Researcher: This site on a Rhizobium response regulator receiver domain sets exposed phenylalanines among acidic side chains, so a binder has to deal with oily rings and negative charge side by side.

The target is: MSEVAKLDGKKILIVEDEFFLAVDTAQSLEDAGAHVLGPCGNKDEALRILAEHSPSAALLDINLGDGSDFTVAEALAVRGIPFVFMTGYDLELIPPQFAGVARLQKPMRLRQIVDALETII

The starting minibinder, which takes all the mutations, is: SVEEIEREFDEEIEDAESSDEMFRVFIRYMRRFLRMVGEPGLYKDAFHPDRWFRRRFGYDDDLSPEERREKKRRLRELFRLFVEFIMRRLQ

This is the structural model for those sequences.
């Protein structure tokens, strides 16, 4: 099974406020053939990107800002864009409308991120 | 000013000889920049740099002059990405 270009031609939005994780994630997705939108560290930038682009999928930190604001997740859902949550140590209570959304717990291996995105696209 | 802190970073990173020195310079300037923009606490809550630097750049001091020059170029680029990332976050 070829690991090269698993996400070739896919546009992936990354929403993550931790700079070093955002950089590593973007590089891993680019190595897998993706075109990265962002990475961005807040909801306002993410919403601006969604107003201008149609990602194939998104990777969304559940604790963006204060963790209680699901505005980006709602915008993705309305647009029919699949996404994966990234979570910290705590088990966050996710609203029922997102209960079926895949979750990756930090710290993540980069292979796990690529595989999760490939699965939902 | 943002331009001044970026210039000072470039000068100090040029003088660094080991990966350890390069790492310490980078962290010091991240902290200086965050203080300048009024977000000194953001460093501790949002960033975990030492594991990242070990994985991405290593702490190996056996760098050739060419490898050292390239690592410095990448660190200058990375610092500008950090500045841009923070500035966009504050909008």
């Amino acid at each position: 099974m070829s690991e090269v270009a698993k996400l070739d031609g896919k546009k992936i939005l990354i929403v993550e406020d931790e700079f070093f994780l955002a950089v590593d994630t973007a590089q891993s997705l680019e190595d897998a053939g993706a075109h990265v939108l962002g990475p961005c560290g807040n909801k306002d930038e993410a919403l601006r990107i969604l107003a201008e682009h149609s990602p194939s999928a998104a990777l969304l930190d559940i604790n963006l800002g204060d963790g209680s604001d699901f505005t980006v997740a709602e915008a993705l859902a309305v647009r029919g864009i699949p996404f994966v949550f990234m979570t910290g140590y705590d088990l966050e209570l996710i609203p029922p409308q997102f209960a079926g959304v895949a979750r990756l717990q930090k710290p993540m291996r980069l292979r796990q991120i690529v595989d999760a995105l490939e699965t939902i696209i | 000013s943002v331009e001044e802190i970026e210039r000072e970073f470039d000068e100090e990173i040029e003088d660094a000889e080991s990966s350890d020195e390069m790492f310490r310079v980078f962290i010091r300037y991240m902290r200086r920049f965050l203080r300048m923009v009024g977000e000194p606490g953001l460093y501790k809550d949002a960033f975990h740099p030492d594991r990242w630097f070990r994985r991405r750049f290593g702490y190996d001091d056996d760098l050739s002059p060419e490898e050292r020059r390239e690592k410095k170029r990448r660190l200058r680029e990375l610092f500008r990405l950090f500045v841009e990332f923070i500035m966009r976050r504050l909008q």

Modeller: Nothing here is measured in a lab; the structures and the effect of each change are computed. Each round is compared with the baseline, the best design so far.

Researcher: Binder R89, in helix 4, forms a salt bridge with target D17, hydrogen-bonds to its backbone, and also bonds to N42. Is R89Y predicted to strengthen or weaken the complex?

Modeller: To weaken it greatly. No reliable pose emerges. Tyrosine probably suits this acidic loop poorly because it trades a flexible, positive side chain for a rigid, neutral ring.

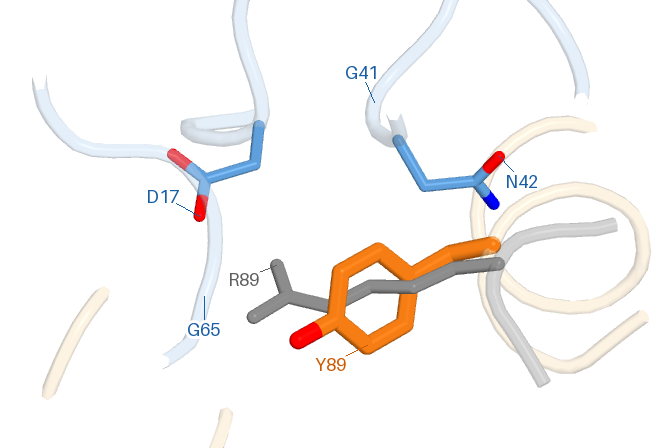
R89Y near target D17, G41 and N42, with the old side chain gray, the new one orange and target residues blue. Each close-up shows one of several predicted models, with close polar atoms joined by dashes; some don't hold up in repeat predictions, and the text doesn't count them.

Researcher: F85, on the same helix, lies against target D17, F19, C40 and G41. What's F85W likely to do to binding?

Modeller: Likely nothing, so F85 stays. The larger ring also reaches target E16, A22 and P39, but binder R89 loses its salt bridge. The gain and loss may cancel.

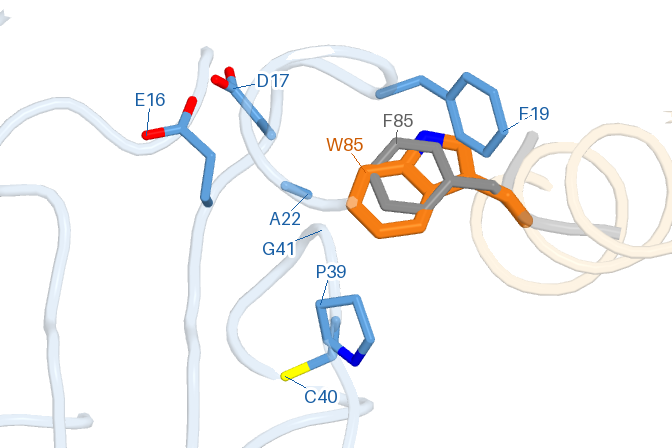
F85W among target D17, F19, P39 and C40.

Researcher: Binder L81 rests on target F19. Should we expect L81F to engage the target more strongly?

Modeller: No, far less strongly, and the modelled placement becomes uncertain. A stiff ring may not fit the space beside F19.

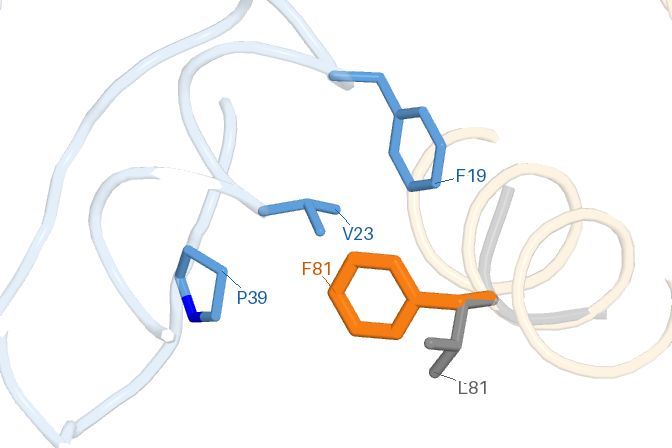
L81F near target F19, V23 and P39.

Researcher: Back to F85, between target F19 and the neighbouring loops. How does predicted binding shift, if at all, with F85N?

Modeller: Sharply downward, with no dependable pose. Small, polar asparagine presumably cannot cover a surface that either phenylalanine or tryptophan can.

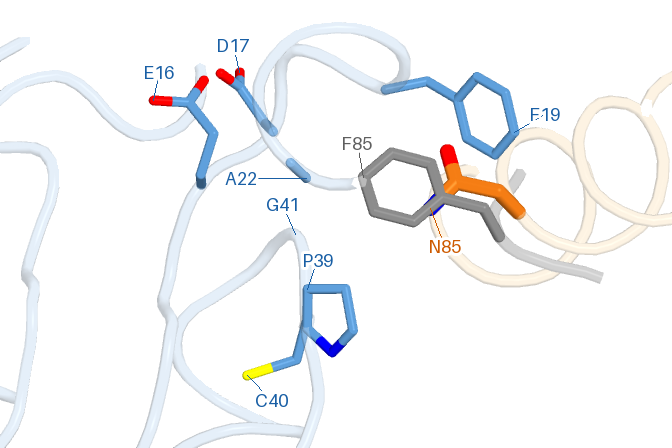
F85N near target D17, F19, C40 and G41.

Researcher: L78, also in helix 4, touches target F19 and V23. Does L78H strengthen or weaken the modelled complex?

Modeller: It weakens it, leaving the docking in doubt. Histidine's polar nitrogens are probably poor company for those hydrocarbon side chains.

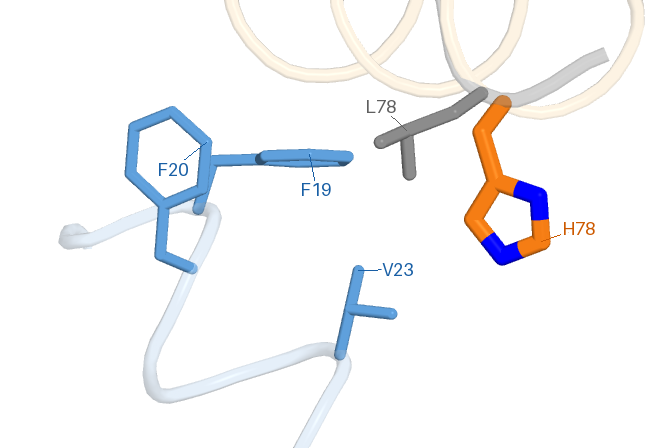
L78H near target F19, F20 and V23.

Researcher: Binder A46 grazes target E18, R56 pairs with target D24, and F85 covers target F19. What are A46Q, R56S and F85L together likely to do?

Modeller: Likely diminish binding severely; no trustworthy pose remains. Losing a positive charge or an aromatic face could each matter, but the effects can't be separated.

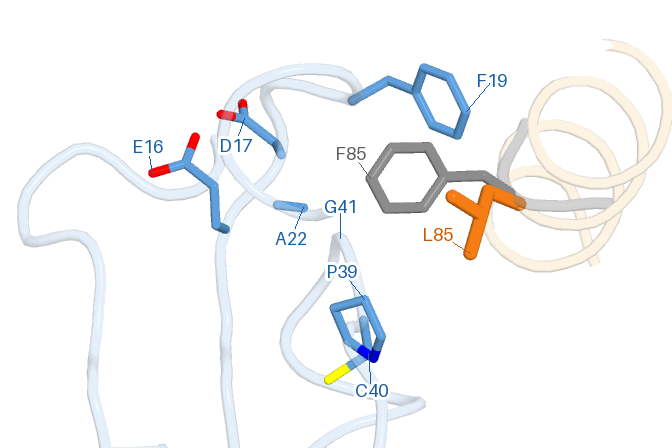
F85L near target D17, F19, C40 and G41.

Researcher: V37, in helix 2, makes no lasting contact with the target. Will V37L give stronger predicted engagement?

Modeller: Yes, stronger, and it enters the baseline. L37 stays off the interface, but binder Y43 now packs on target E18 and hydrogen-bonds to it and to the F19 backbone, while binder R88 loses some contact. Leucine may act indirectly, by repositioning the loop carrying Y43.

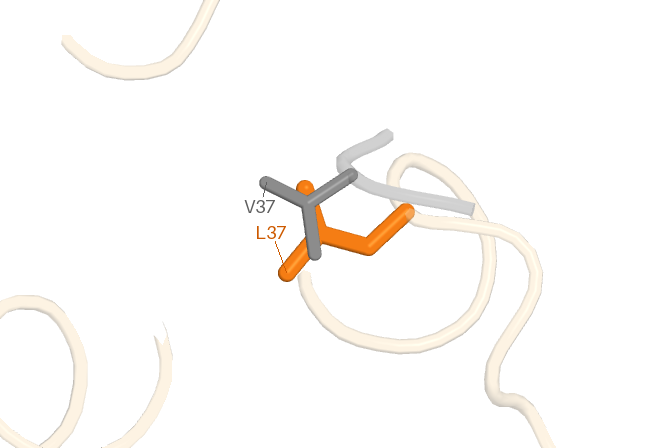
V37L, with no target residue close enough to draw.

Researcher: In helix 3, W52 touches target F20 and V23 and hydrogen-bonds to the F20 backbone, while F53 brushes F20. F85 sits over target F19. How is binding expected to shift with W52F, F53L and F85W?

Modeller: Steeply downward. F52 still touches F20 but cannot donate the hydrogen bond, L53 loses contact, and W85 still covers F19. Binder Y43 loses its hold too. W52F is a plausible culprit, though it isn't tested alone.

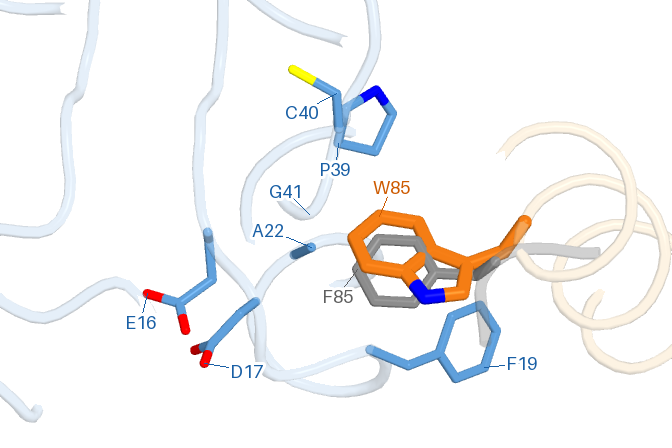
F85W near target D17, F19, A22 and P39.

Researcher: Binder F26, in helix 2, meets target F20, while L78 and F85 meet target F19. Do F26L, L78F and F85Y strengthen or weaken the computed complex?

Modeller: They weaken it greatly. L26 leaves F20, F78 touches both target rings, and Y85 bonds to the target E16 backbone. The binder moves, breaking polar links from its Y43, W52 and R56. The reshaped surface seems to fit poorly, with no single mutation clearly responsible.

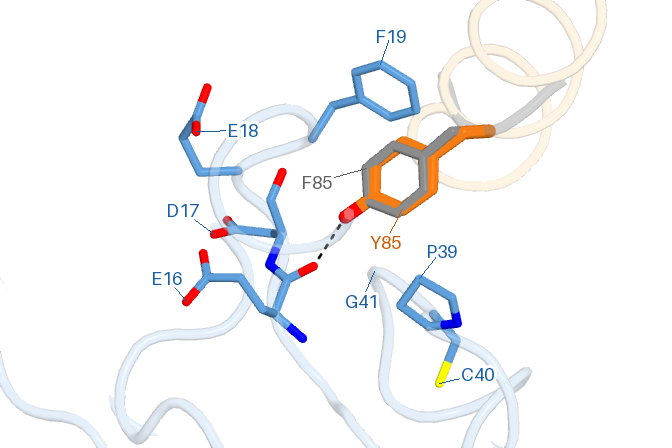
F85Y near target E16, F19 and G41.

Researcher: Binder R89 still pairs with target D17 and bonds to its backbone. What's R89K likely to do to binding?

Modeller: Likely nothing, so the baseline stands. Lysine keeps the salt bridge, and its main chain bonds to target N42. Given the tyrosine result, a flexible, positive side chain seems to be enough.

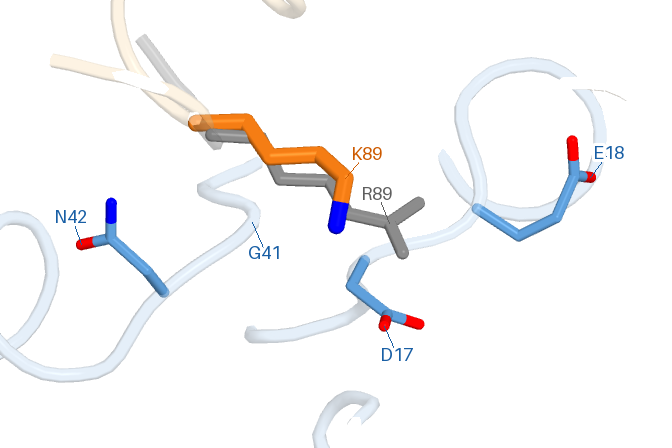
R89K near target D17, G41 and N42.

Researcher: L81 still leans on target F19. Is L81V expected to make the binder engage more strongly?

Modeller: No, much less strongly. Valine still touches F19, but the pose moves and binder Y43 loses its grip on target E18 and F19. With phenylalanine also costly, this spot appears sensitive to shape as well as oiliness.

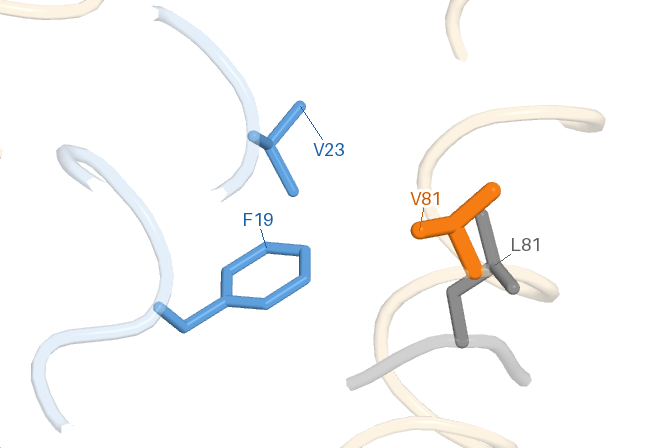
L81V near target F19 and V23.

Researcher: D50, in helix 3, has no regular partner on the target. How does modelled binding shift with D50P?

Modeller: Downward. P50 makes no contact either, but binder Y43 swaps its bond to target E18 for one to the D17 backbone, and binder F47 leaves target F20. Proline may alter the local backbone, though the cause is unclear.

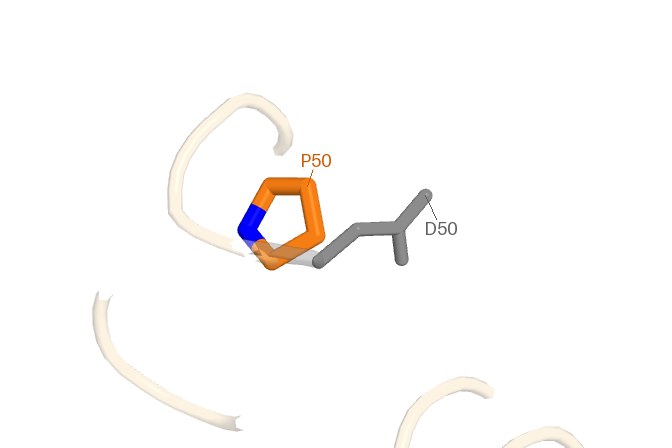
D50P, with no target residue within drawing range.

Researcher: Binder F53 skims target F20, L81 touches F19, and R89 pairs with D17. Are F53L, L81M and R89K predicted to strengthen or weaken the complex?

Modeller: To strengthen it, and all three join the baseline. L53 is out of contact, M81 keeps F19, and K89 keeps the salt bridge, though binder Y43 loses its bond to target E18. Flexible methionine might fit where phenylalanine and valine don't, but no mutation can take sole credit.

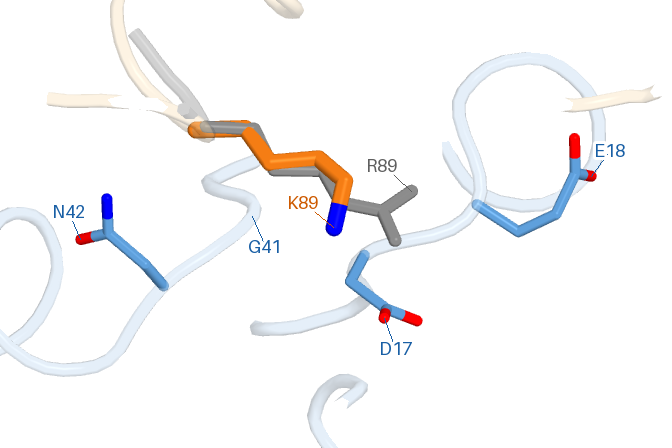
R89K beside target D17, E18, G41 and N42.

Researcher: H48, in helix 3, bonds through its backbone to target E18 in the starting design but has no persistent contact in this baseline. What's H48A likely to do?

Modeller: Likely enhance binding, so it is carried forward. A48 has no partner either. Binder Y43 regains its bond to target E18, while binder F47 leaves target F20 and K89 loses its salt bridge. Alanine may steady the helix, since the contacts alone don't explain the gain.

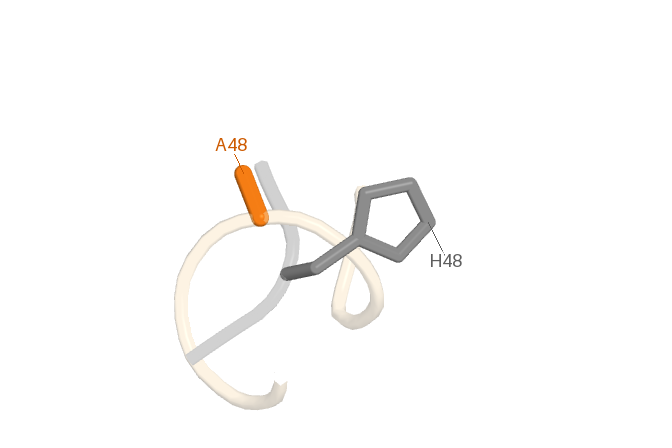
H48A, with no target residue near enough to show.

Researcher: Binder F26 packs against target F20, while I27 and D50 are off the interface. Will F26L, I27M and D50P give stronger computed engagement?

Modeller: No, far weaker. None of the new side chains holds the target, and hydrogen bonds from binder Y43 to E18 and W52 to F20 disappear. Both combinations containing F26L fare badly, which suggests the ring matters without proving it.

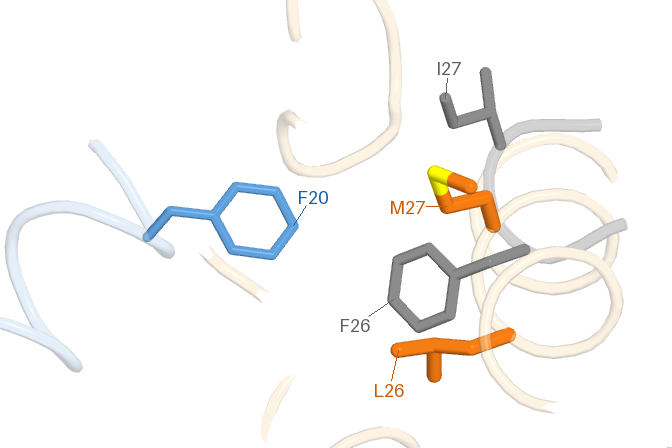
F26L and I27M near target F20.

Researcher: Binder P49 touches target F20, whereas D50 and R69 have no steady partners. How does predicted binding shift with P49I, D50P and R69Q?

Modeller: It barely shifts, and none is kept. I49 still packs on F20, perhaps because another nonpolar side chain can serve there, and P50 and Q69 stay clear. New contacts, including binder R56 with target Q27 and F82 with F20, bring no net benefit.

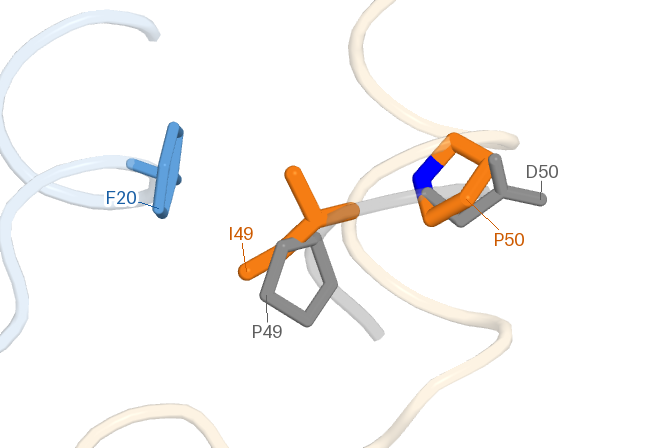
P49I and D50P near target F20.

Researcher: Binder R55 and R88 form salt bridges with target D24 and E45 respectively, and F82 touches target F19. Do R55Y, F82Y and R88Y strengthen or weaken the modelled complex?

Modeller: They weaken it greatly, leaving no credible pose. Removing positive charges facing acids could explain that, as could adding a hydroxyl beside F19.

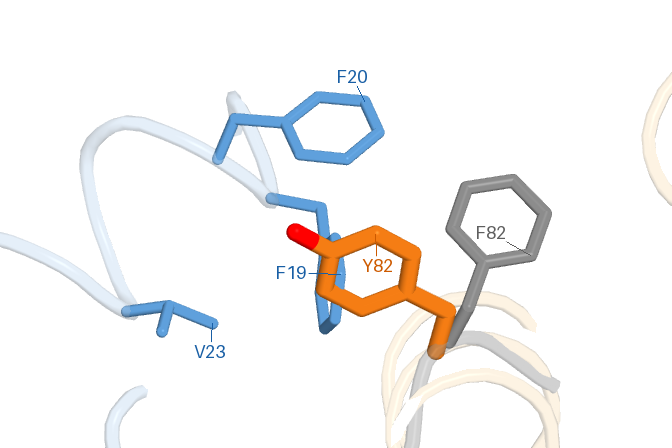
F82Y near target F19, F20 and V23.

Researcher: Binder D50 remains without a target partner. What's D50P alone likely to do on this baseline?

Modeller: Likely nothing, so D50 stays. P50 touches nothing on the target, but its neighbours rearrange: binder L53 meets target F20, P49 leaves it, and binder D45 comes near the like-charged target E18. The same mutation is costly on an earlier baseline, so its effect seems to depend on context.

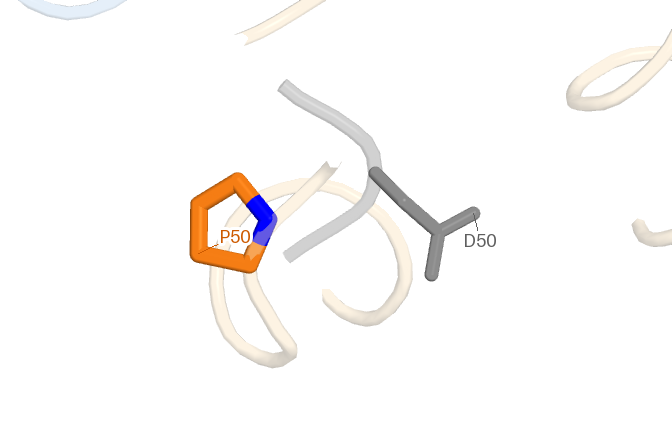
D50P, with no target residue close enough to appear.

Researcher: Which design comes out best overall?

Modeller: The one carrying V37L, H48A, F53L, L81M and R89K. It has a confident modelled interface and is predicted to bind far better than the start.

Its sequence is: SVEEIEREFDEEIEDAESSDEMFRVFIRYMRRFLRMLGEPGLYKDAFAPDRWLRRRFGYDDDLSPEERREKKRRLRELFRMFVEFIMRKLQ

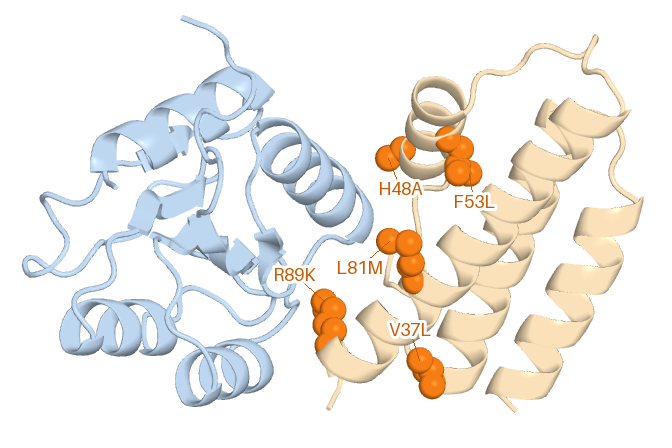
The final complex, with the target pale blue, the binder pale orange and side chains changed from the start as orange spheres.

Researcher: So what does this target want from a binder?

Modeller: The predictions favor a fitted hydrophobic cover over its phenylalanines. Target F19 takes binder L78, M81, F82 and F85, with leucine or methionine at 81 and a large aromatic at 85. Target F20 takes binder F26, M30, P49 and W52, whose ring nitrogen can also donate a hydrogen bond. Binder Y43 adds bonds to target E18 and the F19 backbone.

Around that core, they favor positive side chains facing the acids: binder R55 and R56 at D24, R88 at E45, and arginine or lysine at 89 near D17, though that last salt bridge need not persist. Positions off the interface, such as 37 and 48, can help indirectly.

They argue against histidine at 78, asparagine at 85, phenylalanine or valine at 81, and tyrosine at 89. Replacing F26, W52 or the other interface arginines also looks risky, but that evidence comes only from combined mutations.